# Antibody Fv variants against a MerR family regulator

The target is a bacterial MerR family transcriptional regulator.

Target sequence: MPGVDGGTGSADAPHIPDKMFYKISDAVSIAGVEAHVLRYWETEFDELRPRKSQSGRRQYSRQDIENILEIKSLLYEEGFSISGAKKRLQKRKGVADGRDALIETLRHTKKGLKEILAILEV

Starting Fv, with heavy and light chains each numbered sequentially: VH: EVKLHQSGAELVNPGASVKISCKAPGYTFTTNFMEWVKQRPGHGLEWIGEINLSNGKTNYNEKFKDKATFTADTSSNTAYMQLSSLTSDDSAVYYCAKRVPMYWGQGTTVTVSS VL: DIELTQSPSSMYASLGERVTITCKASQDSDYSFNWFQQKPGKSPKTLIYHDKKLADGVPSRFSGSGSGQDYSLIISSLEFEDMGIYYCLQLHKSSITFGGGTKLELK

Predicted starting complex, target first:
Amino acid sequence: MPGVDGGTGSADAPHIPDKMFYKISDAVSIAGVEAHVLRYWETEFDELRPRKSQSGRRQYSRQDIENILEIKSLLYEEGFSISGAKKRLQKRKGVADGRDALIETLRHTKKGLKEILAILEV
Amino acid sequence: EVKLHQSGAELVNPGASVKISCKAPGYTFTTNFMEWVKQRPGHGLEWIGEINLSNGKTNYNEKFKDKATFTADTSSNTAYMQLSSLTSDDSAVYYCAKRVPMYWGQGTTVTVSS
Amino acid sequence: DIELTQSPSSMYASLGERVTITCKASQDSDYSFNWFQQKPGKSPKTLIYHDKKLADGVPSRFSGSGSGQDYSLIISSLEFEDMGIYYCLQLHKSSITFGGGTKLELK
Repeated sequence: MPGVDGGTGSADAPHIPDKMFYKISDAVSIAGVEAHVLRYWETEFDELRPRKSQSGRRQYSRQDIENILEIKSLLYEEGFSISGAKKRLQKRKGVADGRDALIETLRHTKKGLKEILAILEV
Repeated sequence: EVKLHQSGAELVNPGASVKISCKAPGYTFTTNFMEWVKQRPGHGLEWIGEINLSNGKTNYNEKFKDKATFTADTSSNTAYMQLSSLTSDDSAVYYCAKRVPMYWGQGTTVTVSS
Repeated sequence: DIELTQSPSSMYASLGERVTITCKASQDSDYSFNWFQQKPGKSPKTLIYHDKKLADGVPSRFSGSGSGQDYSLIISSLEFEDMGIYYCLQLHKSSITFGGGTKLELK
């Protein structure tokens, strides 16, 4: 079936514990990706920009963990290059933005058509 | 040094079968796939296929689907490749490998006697 | 089907020389390029993965470049230990494609 594997890819997606913030050690445990690899991905992927605590430790959000899992699937399971994975992530974002813009355009058009119909009533 | 360990060299008769093992270390952070590759002297490298060590799913190069059969023992983290109906064209060095970065086994030489 | 064409098939170079080996894919794709070295009687050793990332333990004189269909492995200053055969490969979701190899010999 086309499109069956269109998401973050792994047959058994890892459970992400419910936390406010995740340490790099949490990310390593959840994703099965070594810390030095995660640090490298931060230099390559804009989507992975964890905040740092006052002590200088990385604080990953849940979205950051989900991005790590998607990056892992794109690079290791699907075989994409760094640039190819970037394109996939950016294309997904671009589709979402385009959809929102189209919805707003349709709303304006509908409003305009209703106004024209009101004028045409005698 | 590559840490995948393959079984030793095989000298076999035409028409026979051979089974090569490849033991991985007890961990992996990247992928559970084990790749199999054939190298003949002077003929370069050919991808035979892959097996997922965690669930046994396989993908074969169409050229080798009737030649090679993959199995795995997840408890020992060992992959197996069986080559059937051997001919002189099957004489080669066979590698197991894991992707990203590619880690290679030491190779298993199979020689099919004439 | 994607094919990888490596150039040259063999070459001679002097110690200290800058060496460039090229690999051309038959199609532009988003799949990663990798380079490995194989010495006679030895198993392959990965040099570069994800197009340009240097594998652990590989000397910094090795680098990868390129995009799209055209990729290169560069040795900035050739050393005696760099003799061997160099291969490119491209990873795919359910397959691997290999280049034909480049034999590098000292002049």

All structures and binding effects here are computed predictions, not measurements.

1. After mutation to tryptophan in place of heavy Arg99 and asparagine in place of light Asp51, the binder is predicted to bind more loosely. Arg99 grazes target Tyr76, Glu77 and Gly79, and Asp51 grazes target Ser81. The variant has no reliable pose, so its contacts are unknown. Losing a positive charge near a glutamate may contribute, and the starting sequence remains the working design.

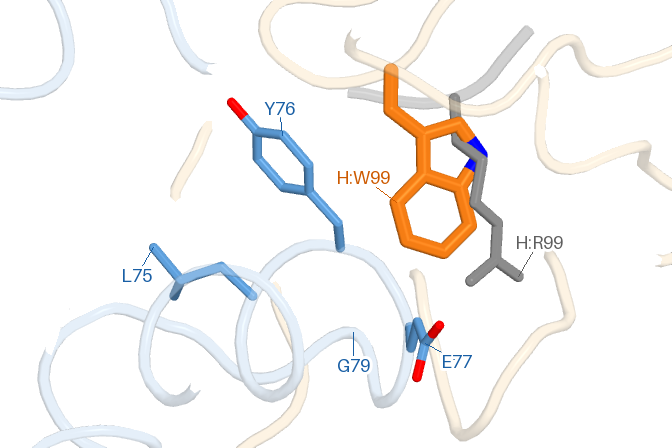
Tryptophan in place of heavy Arg99 near target Leu75, Tyr76, Glu77 and Gly79, with the old side chain gray, the new one orange and target residues blue. The close-ups each come from a single predicted structure, whose polar contacts are dashed; the text follows the consensus of the predictions, so the two can differ.

2. Relative to the working design, glycine in place of heavy Thr30 seems to favor complex formation in the prediction. Threonine packs on target Tyr76, whereas glycine only brushes target Gly32, Lys72 and Tyr76. Next door, heavy Phe29 gains packing on target Val28, so glycine may let the first heavy loop settle its aromatic ring more fully against the target. The mutation is carried forward.

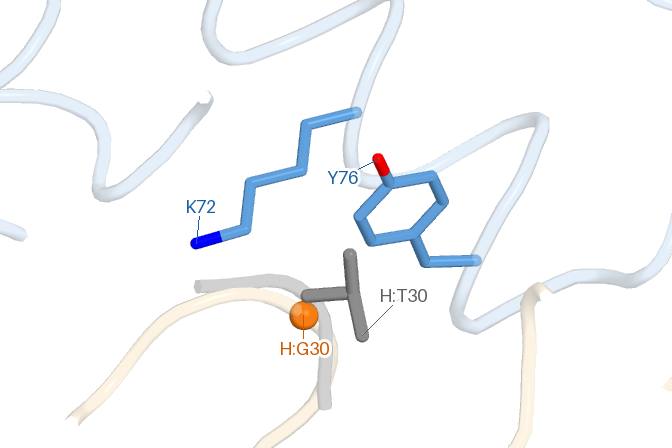
Glycine in place of heavy Thr30, with target Lys72 and Tyr76.

3. Asparagine in place of light Asp30, with leucine in place of light Ser32, is predicted to be far worse than the working design. Asp30 packs on target Phe80 and Gly84, hydrogen-bonds with Ser81 and forms salt bridges with Lys87 and Arg88. Ser32 pairs backbone to backbone with target Gly79. No dependable pose emerges: asparagine gives up the charge, and leucine may crowd the closely paired backbones.

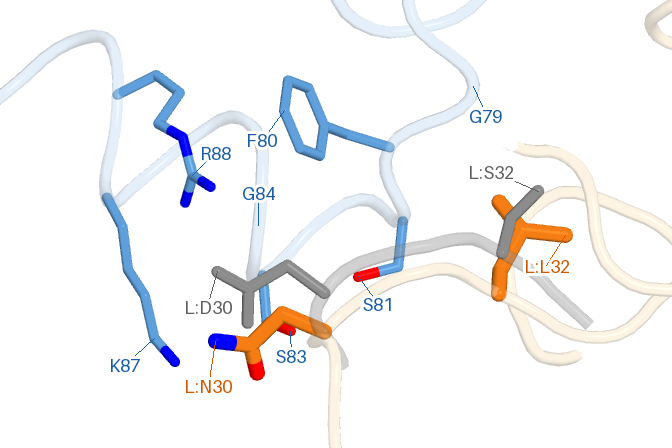
Asparagine in place of light Asp30 and leucine in place of light Ser32, laid onto the earlier pose beside target Gly79 to Ser81, Lys87 and Arg88.

4. With tyrosine in place of heavy Phe33 and leucine in place of light Ser32, the binder is expected to bind much more loosely. Phe33 has no steady target contact, while Ser32 lies against target Gly79 and Ser81. The complex again cannot be placed confidently. Leucine is shared with variant 3, which suggests limited room here, though neither variant tests it alone.

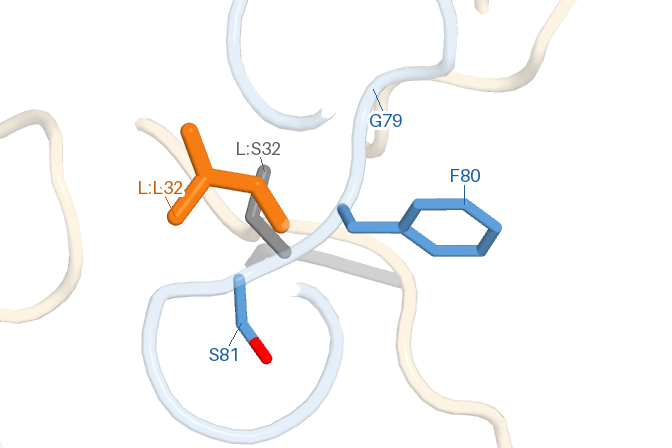
Leucine in place of light Ser32, with target Gly79, Phe80 and Ser81.

5. Relative to the working design, serine in place of heavy Thr31, aspartate in place of light Tyr31, glycine in place of light Asp51 and aspartate in place of light Leu91 seem to strongly disfavor the modelled complex. Thr31 and Asp51 make only glancing contacts, but Tyr31 packs on target Gly79 and Phe80, and Leu91 on Gly79. No convincing pose remains. Putting two carboxylates on this packing surface, close to target Glu78, is a plausible cause.

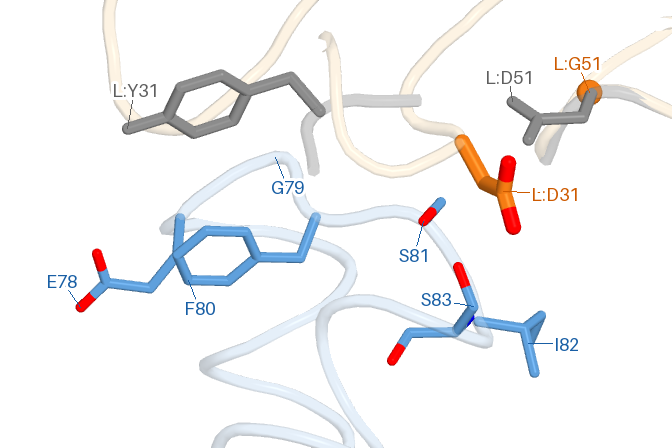
Aspartate in place of light Tyr31 and glycine in place of light Asp51, laid onto the earlier pose beside target Glu78 to Ser83.

6. Leucine in place of heavy Phe29, with proline in place of light Tyr31, is predicted to be worse than the working design. Phe29 covers target Val28, Gly32, Val33 and Glu34, while leucine loses both valines. Proline barely reaches the Gly79 and Phe80 surface that tyrosine covers. The pose shifts, adding heavy-chain packing on target Tyr76 and Glu77 but costing light Asp30 its Phe80 contact and one bond to Ser81. Both smaller side chains appear to cover less than the aromatic rings do.

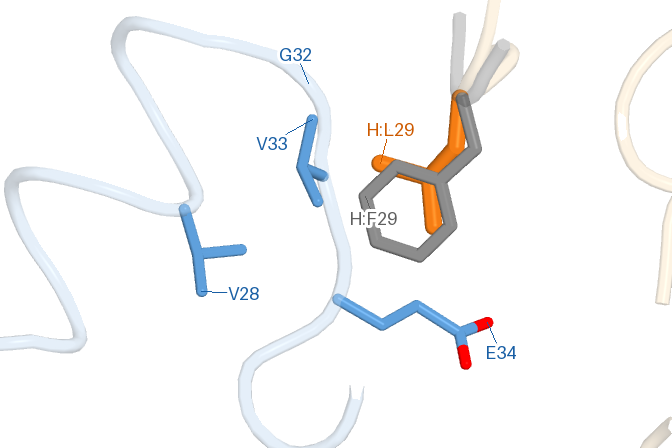
Leucine in place of heavy Phe29, with target Val28, Gly32, Val33 and Glu34.

7. With isoleucine in place of heavy Phe29, histidine in place of heavy Arg99, glutamate in place of light Asp30 and phenylalanine in place of light Tyr31, the binder is predicted to bind far more loosely. All four original residues touch the target, with Arg99 now hydrogen-bonding to the backbone of target Tyr76 and Glu77. Glutamate keeps the charge at light 30 but lengthens its reach, and histidine is shorter than arginine and mostly neutral. Without a reliable pose, the cause cannot be narrowed down.

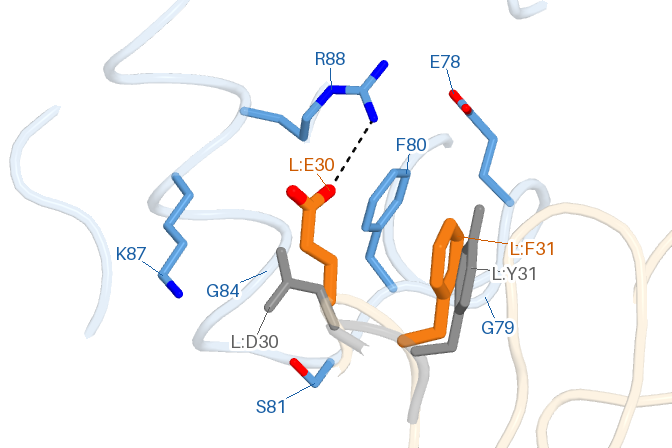
Glutamate in place of light Asp30 and phenylalanine in place of light Tyr31, with target Glu78 to Ser81, Gly84, Lys87 and Arg88.

8. Relative to the working design, leucine in place of heavy Phe33 and glutamate in place of light Asp51 seem to favor the predicted complex. Leu33 picks up only a faint contact with target Glu77. Where Asp51 grazes target Ser81, Glu51 packs on it and hydrogen-bonds to the Ile82 backbone, probably because its extra methylene provides the reach. Light Asp56 also gains a hydrogen bond to target His36. Both mutations enter the working design, though their separate shares are unknown.

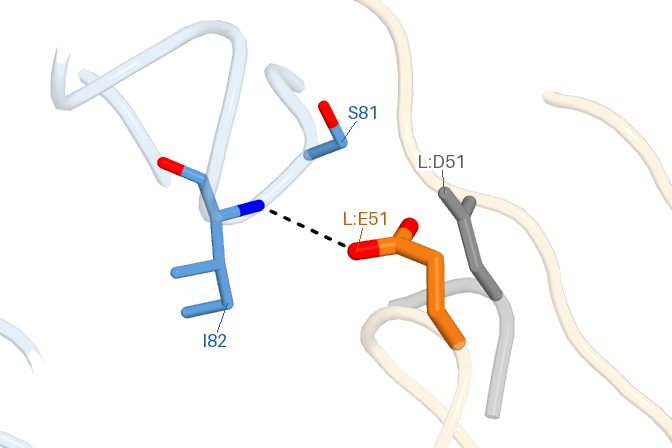
Glutamate in place of light Asp51, with target Ser81 and Ile82.

9. Leucine in place of heavy Thr31, glutamate in place of heavy Arg99, aspartate in place of light Glu51 and arginine in place of light Lys52 are together predicted to be far worse. Leu31 keeps the packing on target Tyr76 and adds Glu77, while Arg52 has no steady contact. Glu99 loses arginine's slight contacts and may be repelled by target Glu77 and Glu78. Asp51 loses the bond to target Ile82, consistent with its being too short, and light His50 trades packing on Ile82 for Tyr76.

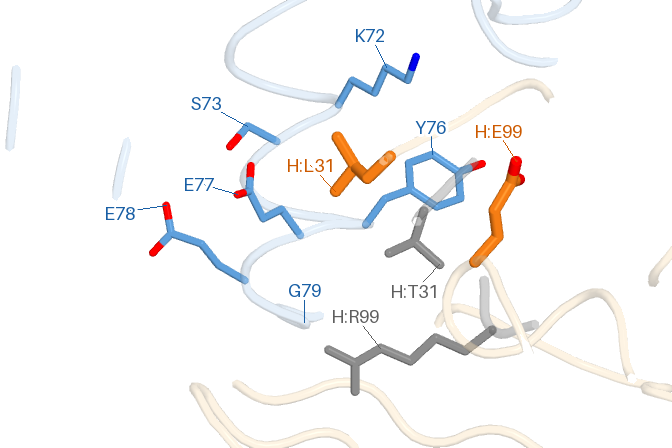
Leucine in place of heavy Thr31 and glutamate in place of heavy Arg99, with target Lys72, Ser73 and Tyr76 to Gly79.

10. After mutation to glycine in place of light Ser32 and leucine in place of light Lys53, the binder is expected to bind about as before. Glycine keeps the backbone bond to target Gly79, which needs no side chain, and leucine packs on target Tyr40 as lysine does. Light His50 gains Tyr40 packing and a hydrogen bond to target Trp41, while light Asp56 loses its bond to target His36. These changes may cancel, and the pair is not adopted.

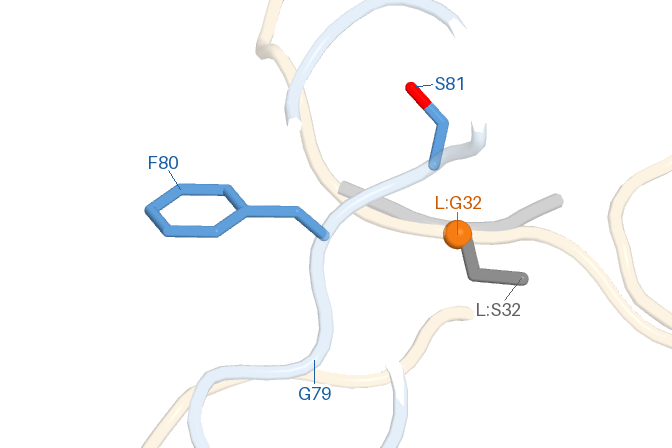
Glycine in place of light Ser32, with target Gly79, Phe80 and Ser81.

11. Relative to the working design, isoleucine in place of heavy Val100, proline in place of light Asp30, tyrosine in place of light Ser32 and tyrosine in place of light Asp56 seem to strongly disfavor the computed complex. Val100 packs on target Tyr76, and Asp56 bonds to target His36, though near the like-charged Glu34. The variant gives no trustworthy pose. Proline removes both the charge and the backbone NH at light 30, and tyrosine again brings bulk to light 32, so either could disturb pairing with target Gly79 to Ser81.

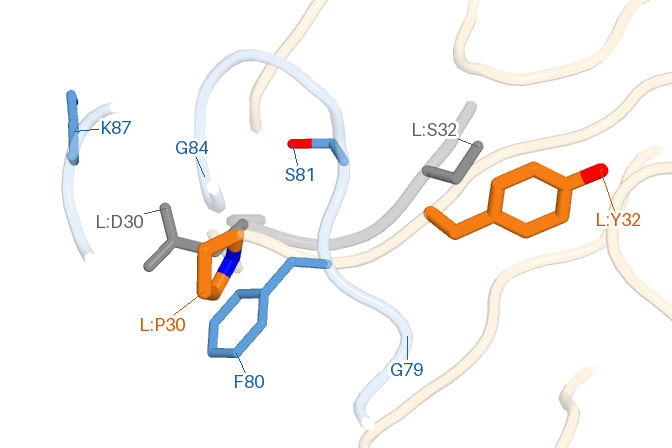
Proline in place of light Asp30 and tyrosine in place of light Ser32, with target Gly79 to Ser81, Gly84 and Lys87.

12. Tyrosine in place of heavy Leu33, glutamine in place of light Asp30, phenylalanine in place of light Tyr31 and arginine in place of light His50 are predicted to be far worse as a set. Glutamine cannot keep the salt bridge to target Lys87, and phenylalanine drops a hydroxyl beside target Gly79 and Phe80. His50 packs on target Leu75 and Ile82, a nonpolar patch that may suit a long, charged arginine poorly. No pose is firm enough to check these explanations.

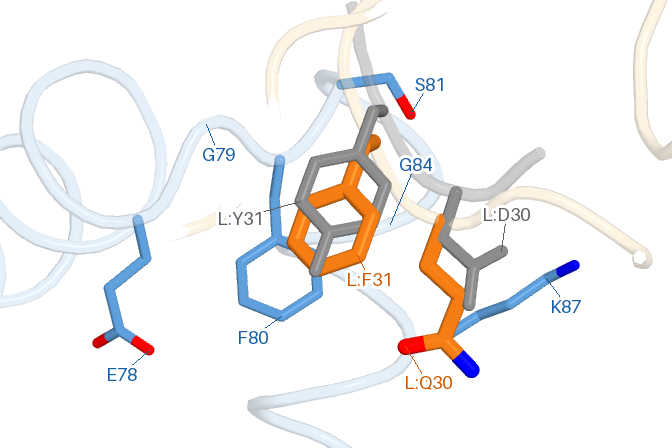
Glutamine in place of light Asp30 and phenylalanine in place of light Tyr31, with target Glu78 to Ser81, Gly84 and Lys87.

13. With tyrosine in place of light Glu51, the binder is predicted to bind more loosely. Tyrosine makes no steady contact, losing both the packing on target Ser81 and the bond to the Ile82 backbone. Light His50 also loses target Leu75, and light Asp56 loses target His36. This single mutation suggests that the site needs a well-placed hydrogen-bond acceptor more than it needs size.

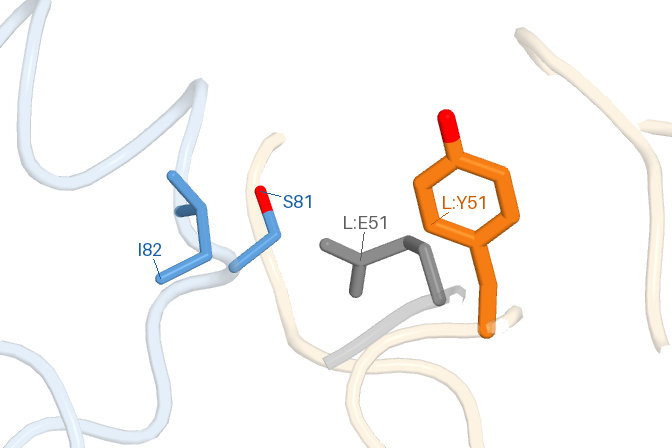
Tyrosine in place of light Glu51, with target Ser81 and Ile82.

14. Relative to the working design, leucine in place of heavy Phe29, glutamine in place of light Asp30, alanine in place of light Glu51 and glycine in place of light Asp56 seem to disfavor complex formation in the model. Leu29 loses target Val33, and neither Ala51 nor Gly56 holds a steady contact. Gln30 keeps the bonds to target Ser81 and adds one to the Gly84 backbone, but loses Phe80 packing and the Lys87 salt bridge. The backbone pairing can therefore survive without aspartate, and the decline may reflect several losses combined.

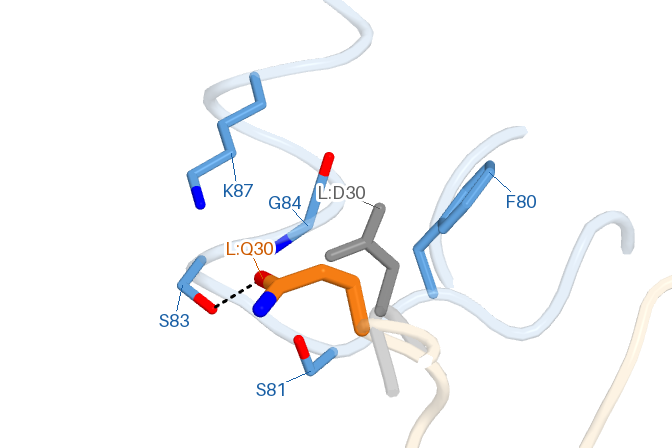
Glutamine in place of light Asp30, with target Phe80, Ser81, Ser83, Gly84 and Lys87.

15. Serine in place of heavy Thr31, asparagine in place of heavy Met102, glycine in place of light Ser32 and leucine in place of light Lys53 are predicted to be better than the working design. Ser31 still packs on target Tyr76, Gly32 of the light chain keeps its bond to target Gly79, and Leu53 covers target Val37 as well as Tyr40. Heavy Pro101 and light His50 gain packing on Tyr76, and His50 bonds to target Trp41, although light Asp56 loses target His36. The light-chain pair is neutral in variant 10, so the heavy-chain mutations probably contribute. Neither residue at heavy 102 has a steady target contact, so any effect there is presumably indirect. All four are carried forward.

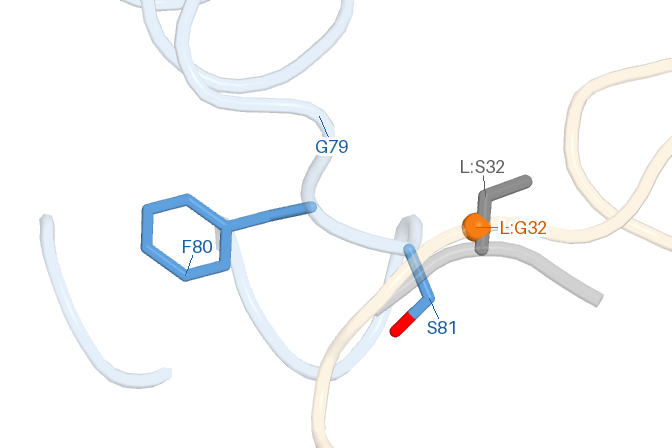
Glycine in place of light Ser32, with target Gly79, Phe80 and Ser81.

16. After mutation to lysine in place of light Leu53 and arginine in place of light His92, the binder is expected to bind far more loosely. Lysine keeps target Tyr40 but loses Val37, and arginine loses histidine's faint contact with target Glu78. The pose shifts: heavy Asn32 and Asn52 gain bonds to target Glu77, while heavy Phe29 loses target Gly32 and Val33, and heavy Gly30 loses its backbone bond to target Gly32. Earlier working designs tolerate Lys53, so the local contacts do not explain a drop this large.

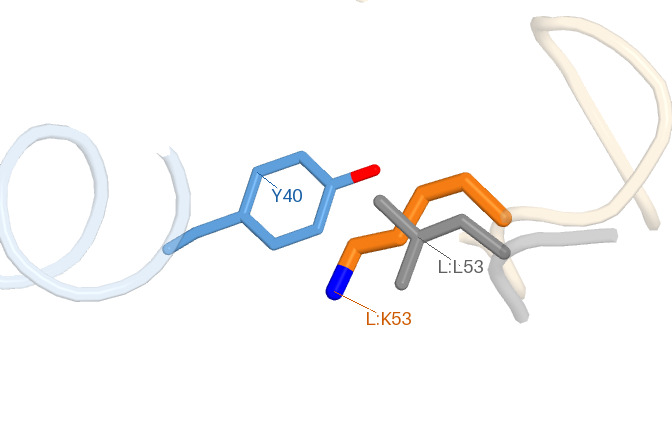
Lysine in place of light Leu53 beside target Tyr40, with the old binder laid onto the new pose.

Variant 15 is the best design overall, predicted to be far better than the start, with moderate confidence in its interface. It carries heavy Gly30, Ser31, Leu33 and Asn102, and light Gly32, Glu51 and Leu53.

Final sequence: VH: EVKLHQSGAELVNPGASVKISCKAPGYTFGSNLMEWVKQRPGHGLEWIGEINLSNGKTNYNEKFKDKATFTADTSSNTAYMQLSSLTSDDSAVYYCAKRVPNYWGQGTTVTVSS VL: DIELTQSPSSMYASLGERVTITCKASQDSDYGFNWFQQKPGKSPKTLIYHEKLLADGVPSRFSGSGSGQDYSLIISSLEFEDMGIYYCLQLHKSSITFGGGTKLELK

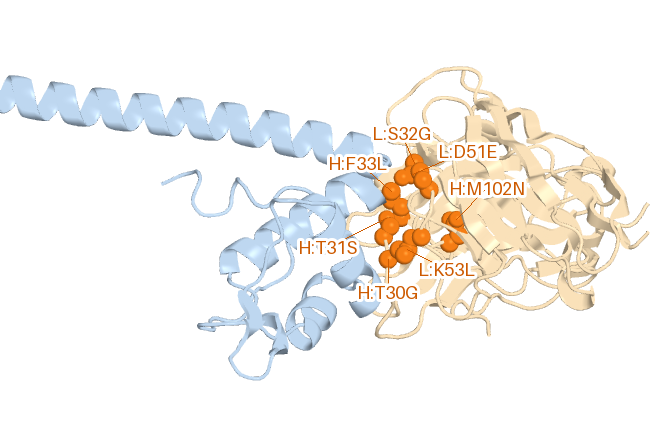
The final complex, with the target pale blue, the binder pale orange and side chains that differ from the start as orange spheres.

Against this target, the predictions favor a first light loop that pairs backbones with target Gly79 and Ser81. That loop does best with aspartate at light 30 facing target Lys87 and Arg88, tyrosine at light 31 on target Gly79 and Phe80, and serine or glycine at light 32. Nearby, they favor glutamate at light 51 to reach the target Ile82 backbone, histidine at light 50 against target Trp41, Leu75, Tyr76 and Ile82, and leucine at light 53 on target Val37 and Tyr40. In the heavy chain, they favor phenylalanine at 29 over target Val28 and Gly32 to Glu34, glycine at 30, and compact residues at 31, 100 and 101 around target Tyr76.

The predictions disfavor bulk at light 32, tyrosine or short side chains at light 51, new negative charge near target Glu77 and Glu78, and replacement of heavy Phe29, heavy Arg99, light Asp30 or light Tyr31. Only glycine at heavy 30 and tyrosine at light 51 are tested alone, so the other preferences are inferred from combined mutations and modelled contacts.